# Substitutions in a minibinder against a RelE/ParE family toxin

The target is a RelE/ParE family toxin from a type II toxin-antitoxin system of Actinomycetes, possibly a single domain of that protein.

Target sequence: MSDRYDLLVARPARRALTQELPIKIAMAVWELLDGALRNDPYRVGKPLRDPFVGQWVARRSSYRVRYRIDEDKHAVVVLDVRARADAYHPRRA

The site is mostly helical. Its helices contribute R11, R14, R15, L17, T18, I23, K24, A26, M27, W30 and E31, with V9 on a strand and Q19 in a loop.

The binder has 92 residues and meets the target through helices 1 and 2.

Starting sequence: MSEEEKRKAFAKAVIKFLKTDLKEYEEAKKKGDTEALAKDISETIKAAVKVNPNMPKEEIIRELKEAVREAVTDPEIIEEMEELVEEVVKSQ

The two are predicted to dock like this:
């Protein structure tokens, strides 16, 4: 049984996952995207308001995901992924 | 899900990202500047090596070349990208 959404990952999000994020954070992001986000994108995040109407954000302790839901294609389009500042503070002496 | 299962799932995702990058590169080649996309492709190849730490490099090269042939139709671009795969993986 599956009414899961297809997942489309835009270039800024692909760059984040392959180049910008620490690998452990990228793996955690992918678990969210390929799991809960595809299962129920309306519950995973909250809708944004003007000027970003139509976009959504899902926040977790170490990252946030910005996305939109394309019901015509039954797909979630992941627009951007960013680490949260408190997730990996630079180490200091 | 175990750490190894999460790593394997993400490794499959990186292959999908590479295919998407390659398809965009092929389309962009008709329009001119592809330098930024070629850099992204190189970085995605590096990510594939990093996420598969126990896989022999020859096996990684074979899988990534297969992804190139699945994503790209232009034989000149296929040759270009297969060479890039070898170069980048071997440099890791």
């Amino acid at each position: 049984m599956s009414d899961r959404y297809d997942l489309l990952v835009a270039r800024p999000a692909r760059r984040a996952l392959t180049q910008e994020l620490p690998i452990k954070i990228a793996m955690a992001v992918w678990e969210l995207l390929d799991g809960a986000l595809r299962n129920d994108p309306y519950r995973v995040g909250k809708p944004l308001r003007d000027p970003f109407v139509g976009q959504w954000v899902a926040r977790r302790s170490s990252y946030r995901v910005r996305y939109r839901i394309d019901e015509d294609k039954h797909a979630v389009v992941v627009l951007d992924v960013r680490a949260r500042a408190d997730a990996y503070h630079p180490r200091r002496a | 899900m175990s750490e190894e299962e999460k790593r394997k799932a993400f490794a499959k995702a990186v292959i999908k990202f590479l295919k998407t990058d390659l398809k965009e590169y092929e389309e962009a080649k008709k329009k001119g500047d592809t330098e930024a996309l070629a850099k992204d492709i190189s970085e995605t190849i590096k990510a594939a090596v990093k996420v598969n730490p126990n896989m022999p490099k020859e096996e990684i090269i074979r899988e990534l070349k297969e992804a190139v042939r699945e994503a790209v139709t232009d034989p000149e671009i296929i040759e270009e990208m297969e060479e890039l795969v070898e170069e980048v993986v071997k440099s890791q």

Every structure and binding effect here is computed, not measured. Each mutant is built from, and compared with, the best design so far, called the incumbent.

## F to I at position 17, D to S at position 40

This mutant underperforms the starting design by a wide margin in silico. Binder F17, in helix 1, packs against target V9, R14, L17 and W30; I17 loses V9 and W30 but reaches T18. In helix 2, binder D40 forms salt bridges with target R11 and R15 and a hydrogen bond with Q19, whereas S40 only grazes Q19. Removing an acid beside two arginines is plausibly costly, though either substitution could be responsible.

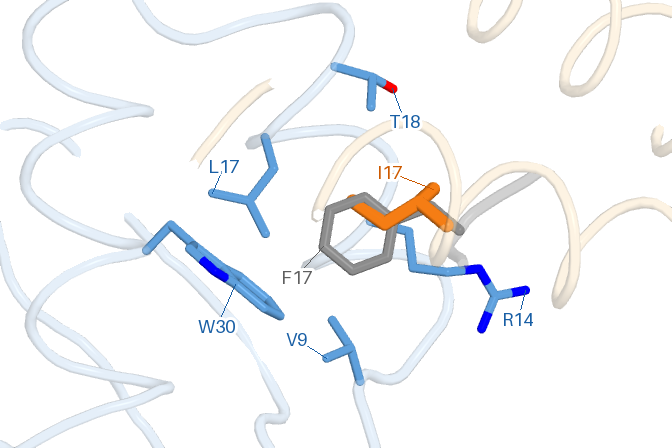
F to I at position 17 near target V9, R14, L17, T18 and W30, with the old side chain gray, the new one orange and target residues blue. The close-ups each come from a single predicted structure, whose polar contacts are dashed; the text counts only contacts that most of the models share.

## M to V at position 1, K to R at position 6

The prediction is essentially unchanged, and neither substitution is kept. Binder position 1, in a loop, only brushes target E31 in either form. In helix 1, binder R6 preserves the salt bridge that K6 makes with E31 and adds packing against target M27. Either long, positive side chain appears to suit this acid.

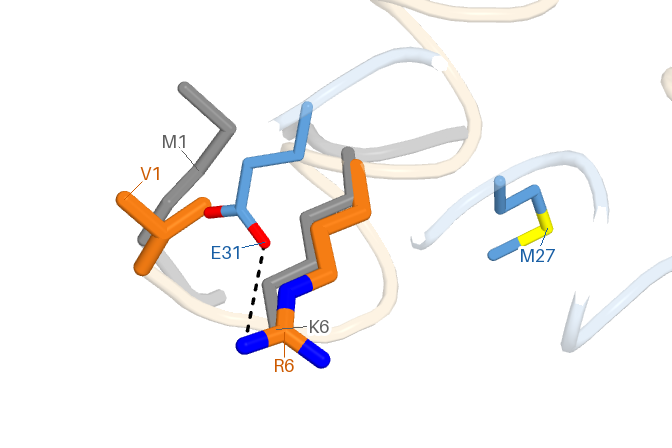
K to R at position 6 and M to V at position 1, with target M27 and E31.

## F to D at position 10, T to Y at position 20

The predicted effect is strongly negative. Both positions lie in helix 1, where binder F10 rests against target L17, A26, M27 and W30, and T20 against R14. The mutant cannot be placed reliably, so its contacts are unknown. A carboxylate is a poor match for the nonpolar patch around F10, but the bulky Y20 may also contribute.

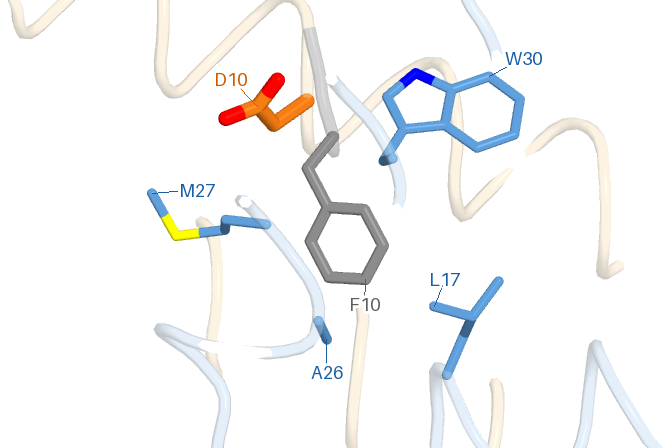
F to D at position 10, laid onto the earlier design's pose, with target L17, A26, M27 and W30.

## D to E at position 21, E to S at position 43

This pair comes out ahead in the prediction and becomes the incumbent. Binder E21, in helix 1, keeps the salt bridge that D21 makes with target R14. In helix 2, S43 packs against target Q19 as E43 does.

Nearby contacts shift: binder E24 gains a salt bridge with target R11 while D40 loses its own, and F17 reaches target T18. The longer acid at position 21 may fit the arginine cluster better, but this mutant cannot divide the credit.

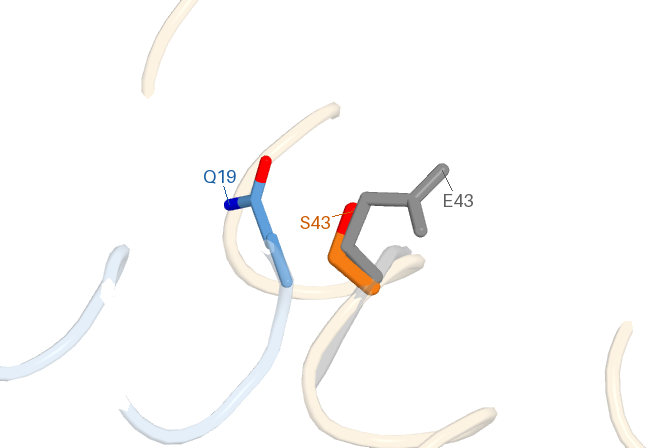
E to S at position 43, with target Q19.

## R to F at position 7, F to Y at position 10

By the model, this mutant is far less likely to bind. In helix 1, binder F7 lies against target M27, as R7 does. Binder Y10 hydrogen-bonds to the backbone of target L17 and packs against I23, A26 and M27, giving up the packing of F10 against L17 and W30. That exchange may be unfavorable, although position 7 changes too.

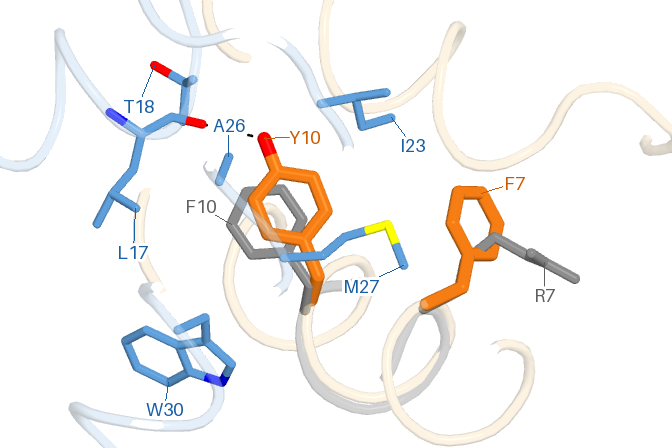
F to Y at position 10 and R to F at position 7, with target L17, T18, I23, A26, M27 and W30.

## A to G at position 13

The mutant is level with the incumbent by the score and is not adopted. Binder A13, in helix 1, packs against target W30, which G13 hardly reaches. The backbone of binder A9 gains a hydrogen bond to W30, while D40 loses its bond to target Q19. The alanine methyl seems dispensable.

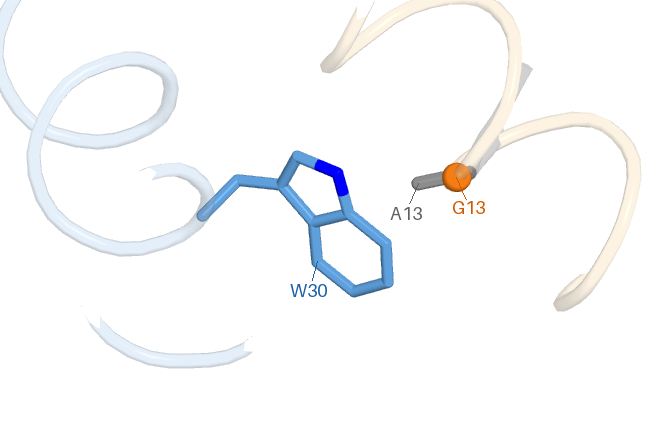
A to G at position 13, with target W30.

## A to L at position 9, F to K at position 10

These helix 1 substitutions leave the design far behind in the prediction. Binder A9 only skims target W30, while F10 occupies the nonpolar patch beside it. No dependable pose emerges for the mutant. As with aspartate, a charge at position 10 probably suits that patch badly, though L9 is not tested separately.

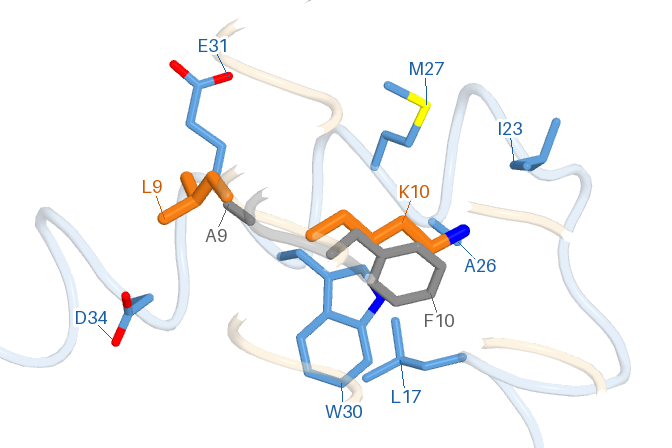
F to K at position 10 and A to L at position 9, with target residues including L17, M27 and W30.

## T to S at position 20, E to T at position 24

The result is markedly inferior by the score. In helix 1, binder T20 has only slight contact with target R14, but E24 forms salt bridges with both R11 and R14. Neither S20 nor T24 holds a lasting contact. Losing the acid is the likelier cause, and a restored salt bridge between binder D40 and target R11 does not make up the difference.

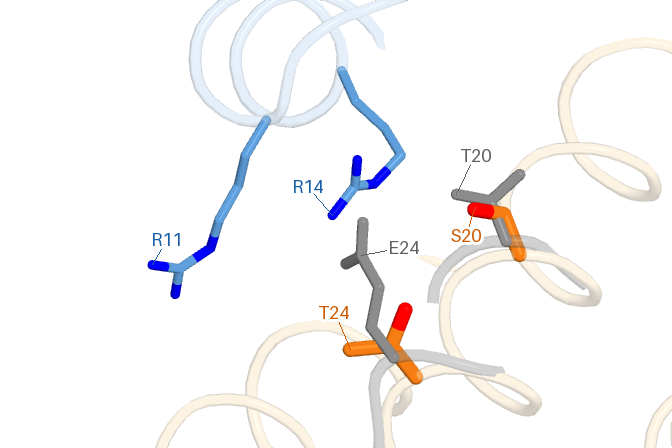
E to T at position 24 and T to S at position 20, with target R11 and R14.

## K to L at position 6, A to S at position 36

In silico, the mutant underperforms badly. The binder adopts a different pose, with L6 against target V9, R14 and W30 in place of the salt bridge from K6 to E31. In helix 2, binder A36 is marginally in contact with target R15, and S36 has no stable partner.

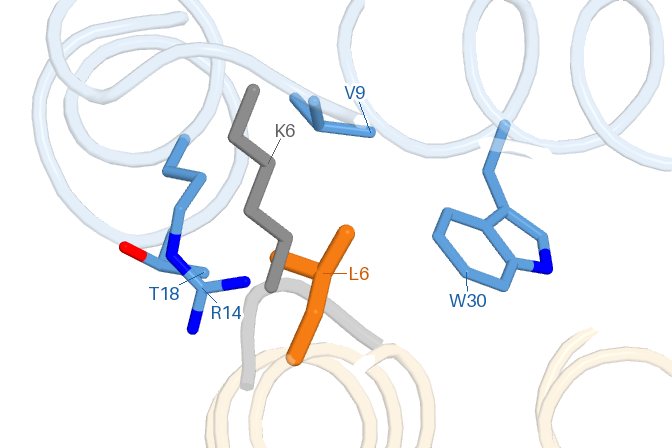
K to L at position 6, with the old binder laid onto the new pose and target V9, R14, T18 and W30.

## K to L at position 6

On its own, this substitution also has a large negative predicted effect. The pose changes again, and binder L6 once more sits against target V9, R14 and W30, so S36 is not needed for the damage. Since arginine is tolerated here and leucine is not, pairing a positive charge with target E31 probably helps orient helix 1.

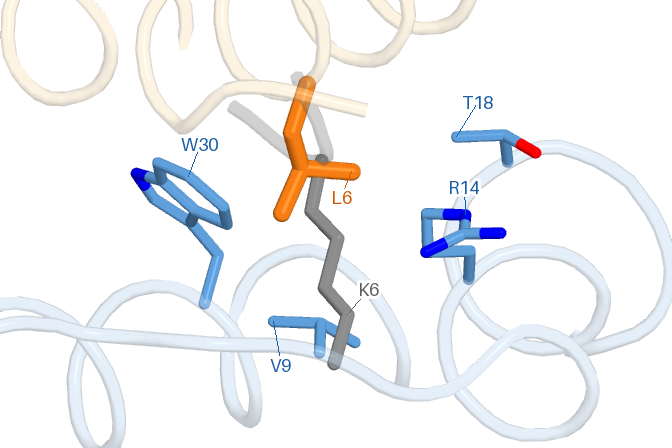
The single K to L substitution at position 6, with the old binder laid onto the new pose and target V9, R14, T18 and W30.

## F to L at position 17, T to S at position 20

This mutant outperforms the incumbent in silico and replaces it. Binder L17 keeps the packing of F17 against target V9, R14, L17 and T18, losing only W30. Binder S20 hydrogen-bonds to target R14, which T20 scarcely reaches. Binder E21 also gains packing against R14, and T44 against T18.

Smaller side chains may let helix 1 settle around R14, though neither substitution is isolated. The earlier I17 also loses W30 but, unlike leucine, misses V9. S20 makes no such hydrogen bond in the mutant lacking E24, so its role seems to depend on its neighbors.

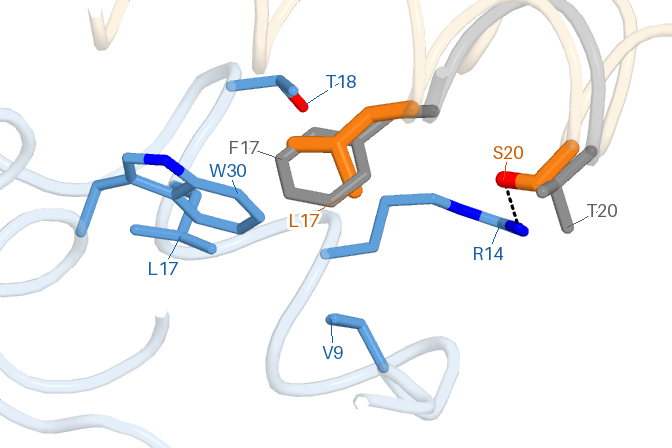
F to L at position 17 and T to S at position 20, with target V9, R14, L17, T18 and W30.

## F to Y at position 10

Tyrosine alone is inferior by the score. Binder Y10 again bonds to the backbone of target L17 and reaches I23, at the expense of packing against L17 and W30. The hydroxyl finds a partner, but apparently moves the ring from a better nonpolar fit.

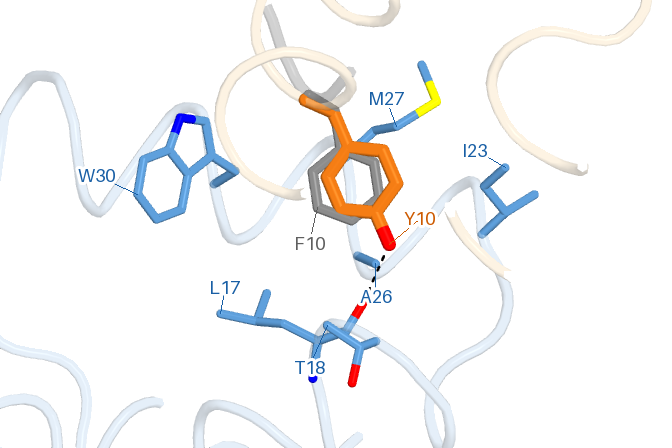
F to Y at position 10, with target L17, T18, I23, A26, M27 and W30.

## E to R at position 21

Reversing this charge makes the design much less likely to bind, by the model. Binder E21 both packs against target R14 and forms a salt bridge with it; with R21, the placement of the binder is uncertain. Both acids pair with R14, so repulsion between the arginines is a reasonable inference.

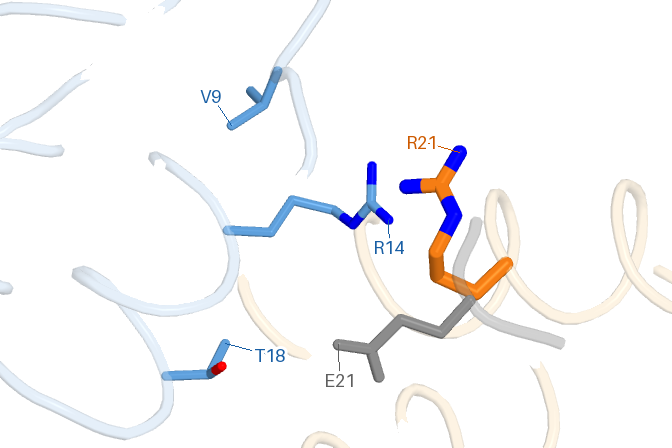
E to R at position 21, with target V9, R14 and T18.

## F to Y at position 10, S to E at position 43

The combination comes out far behind in the prediction. Binder Y10 repeats its shifted contacts, and E43 packs against target Q19 just as S43 does. The deficit exceeds that of Y10 alone on the same incumbent, suggesting that serine is preferable at position 43. The contacts do not show why.

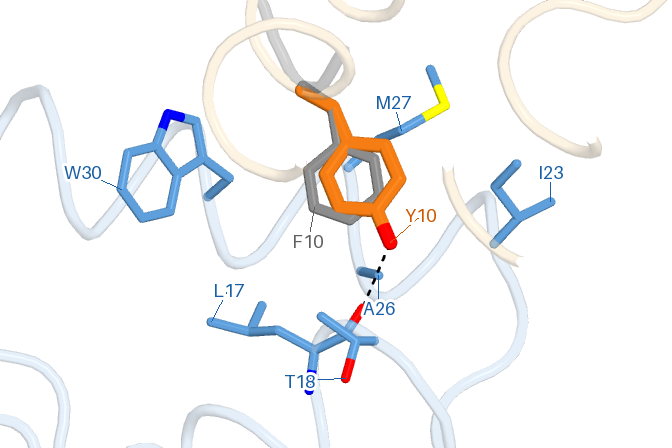
F to Y at position 10, shown with target L17, T18, I23, A26, M27 and W30.

## D to N at position 74

The predicted effect is positive, and this mutant becomes the incumbent. Binder position 74 lies in a loop and makes no persistent target contact as either residue. The substitution removes a negative charge, but interface contacts do not explain the gain.

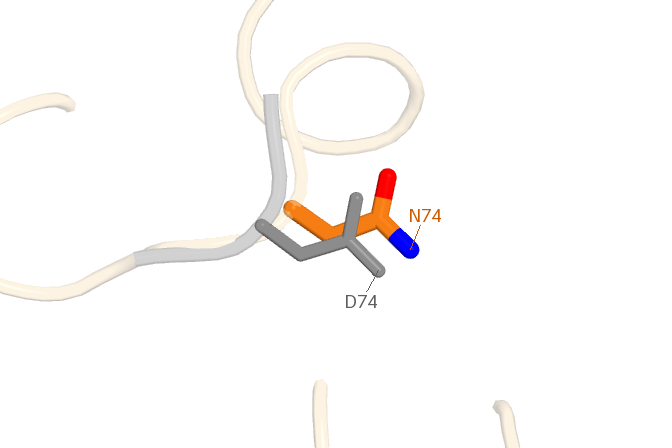
D to N at position 74, with no target residue close enough to draw.

## L to Y at position 17, D to L at position 40

By the score, this mutant is greatly inferior. Binder L17 fits among target V9, R14, L17 and T18, while D40 pairs with R15 and hydrogen-bonds to Q19. The mutant has no trustworthy pose. Tyrosine brings a hydroxyl into a partly nonpolar spot, and leucine cannot replace the polar bonds of aspartate; either could matter.

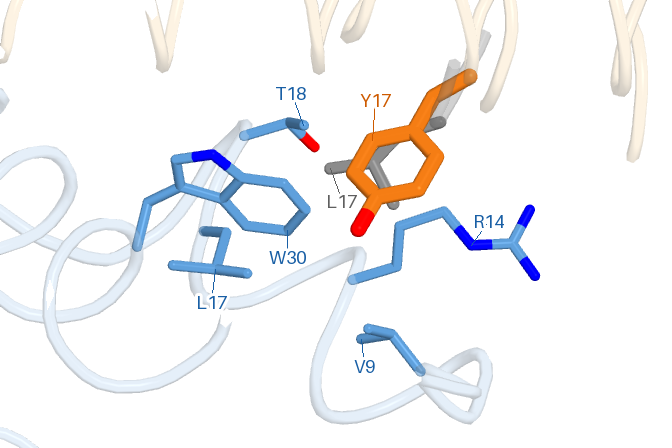
L to Y at position 17, with target V9, R14, L17, T18 and W30.

## S to Y at position 20, T to H at position 44

The design underperforms heavily in silico. Binder Y20 packs against target R14 without the hydrogen bond of S20. In helix 2, H44 touches target T18 as T44 does, but binder L17 loses its contact with T18. Two larger side chains may crowd the interface, and their effects cannot be separated.

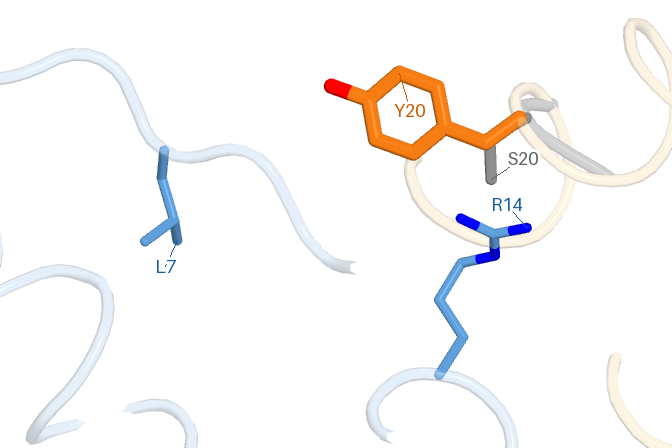
S to Y at position 20, with target L7 and R14.

## A to S at position 13, L to K at position 37

Together these have a sharply negative predicted effect. Binder S13 still packs against target W30. In helix 2, L37 lightly touches target R11 and R14, whereas K37 holds no contact. Elsewhere, binder F10 loses target L17, binder L17 loses T18, and S20 loses its bond to R14. A lysine near the arginines, or a hydroxyl against the tryptophan, may unsettle the fit.

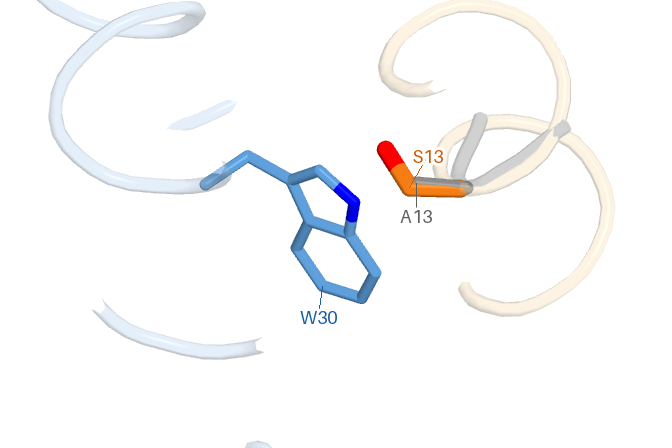
A to S at position 13, with target W30.

## The resulting design

The overall best carries F to L at position 17, T to S at position 20, D to E at position 21, E to S at position 43 and D to N at position 74. It far outperforms the start in silico, and its interface is predicted with confidence.

Final sequence: MSEEEKRKAFAKAVIKLLKSELKEYEEAKKKGDTEALAKDISSTIKAAVKVNPNMPKEEIIRELKEAVREAVTNPEIIEEMEELVEEVVKSQ

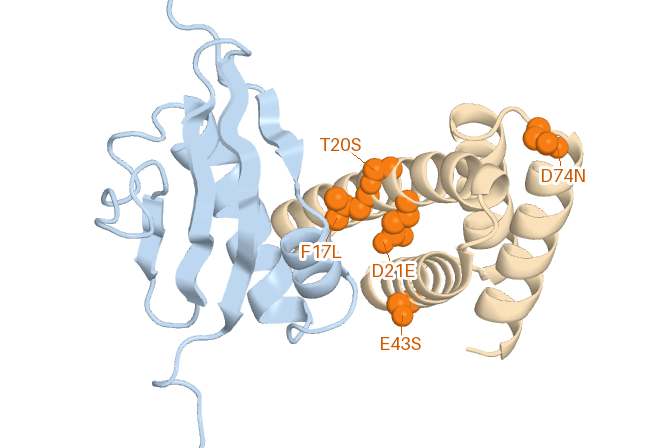
The whole final complex, with the target pale blue, the binder pale orange and side chains that differ from the start as orange spheres.

## What this target wants from a binder

The predictions favor a nonpolar core with complementary charges around it. Binder F10 covers target L17, A26, M27 and W30, and phenylalanine is preferred there even to tyrosine. Leucine at binder position 17, introduced alongside a hydrogen-bonding serine at 20, suits the surface around target V9, R14 and T18.

The target's arginines call for acids: binder E21 for R14, E24 for R11 and R14, and D40 for R15. Target E31 calls for lysine or arginine at binder position 6. Small residues fit at binder positions 13 (alanine or glycine) and 43 (serine), while T44, A47, K50 and V51 complete the packing against target T18 and I23.

The clearest things to avoid, by the model, are leucine at binder position 6, tyrosine at 10 and arginine at 21. Paired substitutions also argue, less directly, against a charge at 10, tyrosine at 20, and removing the acids at 24 or 40.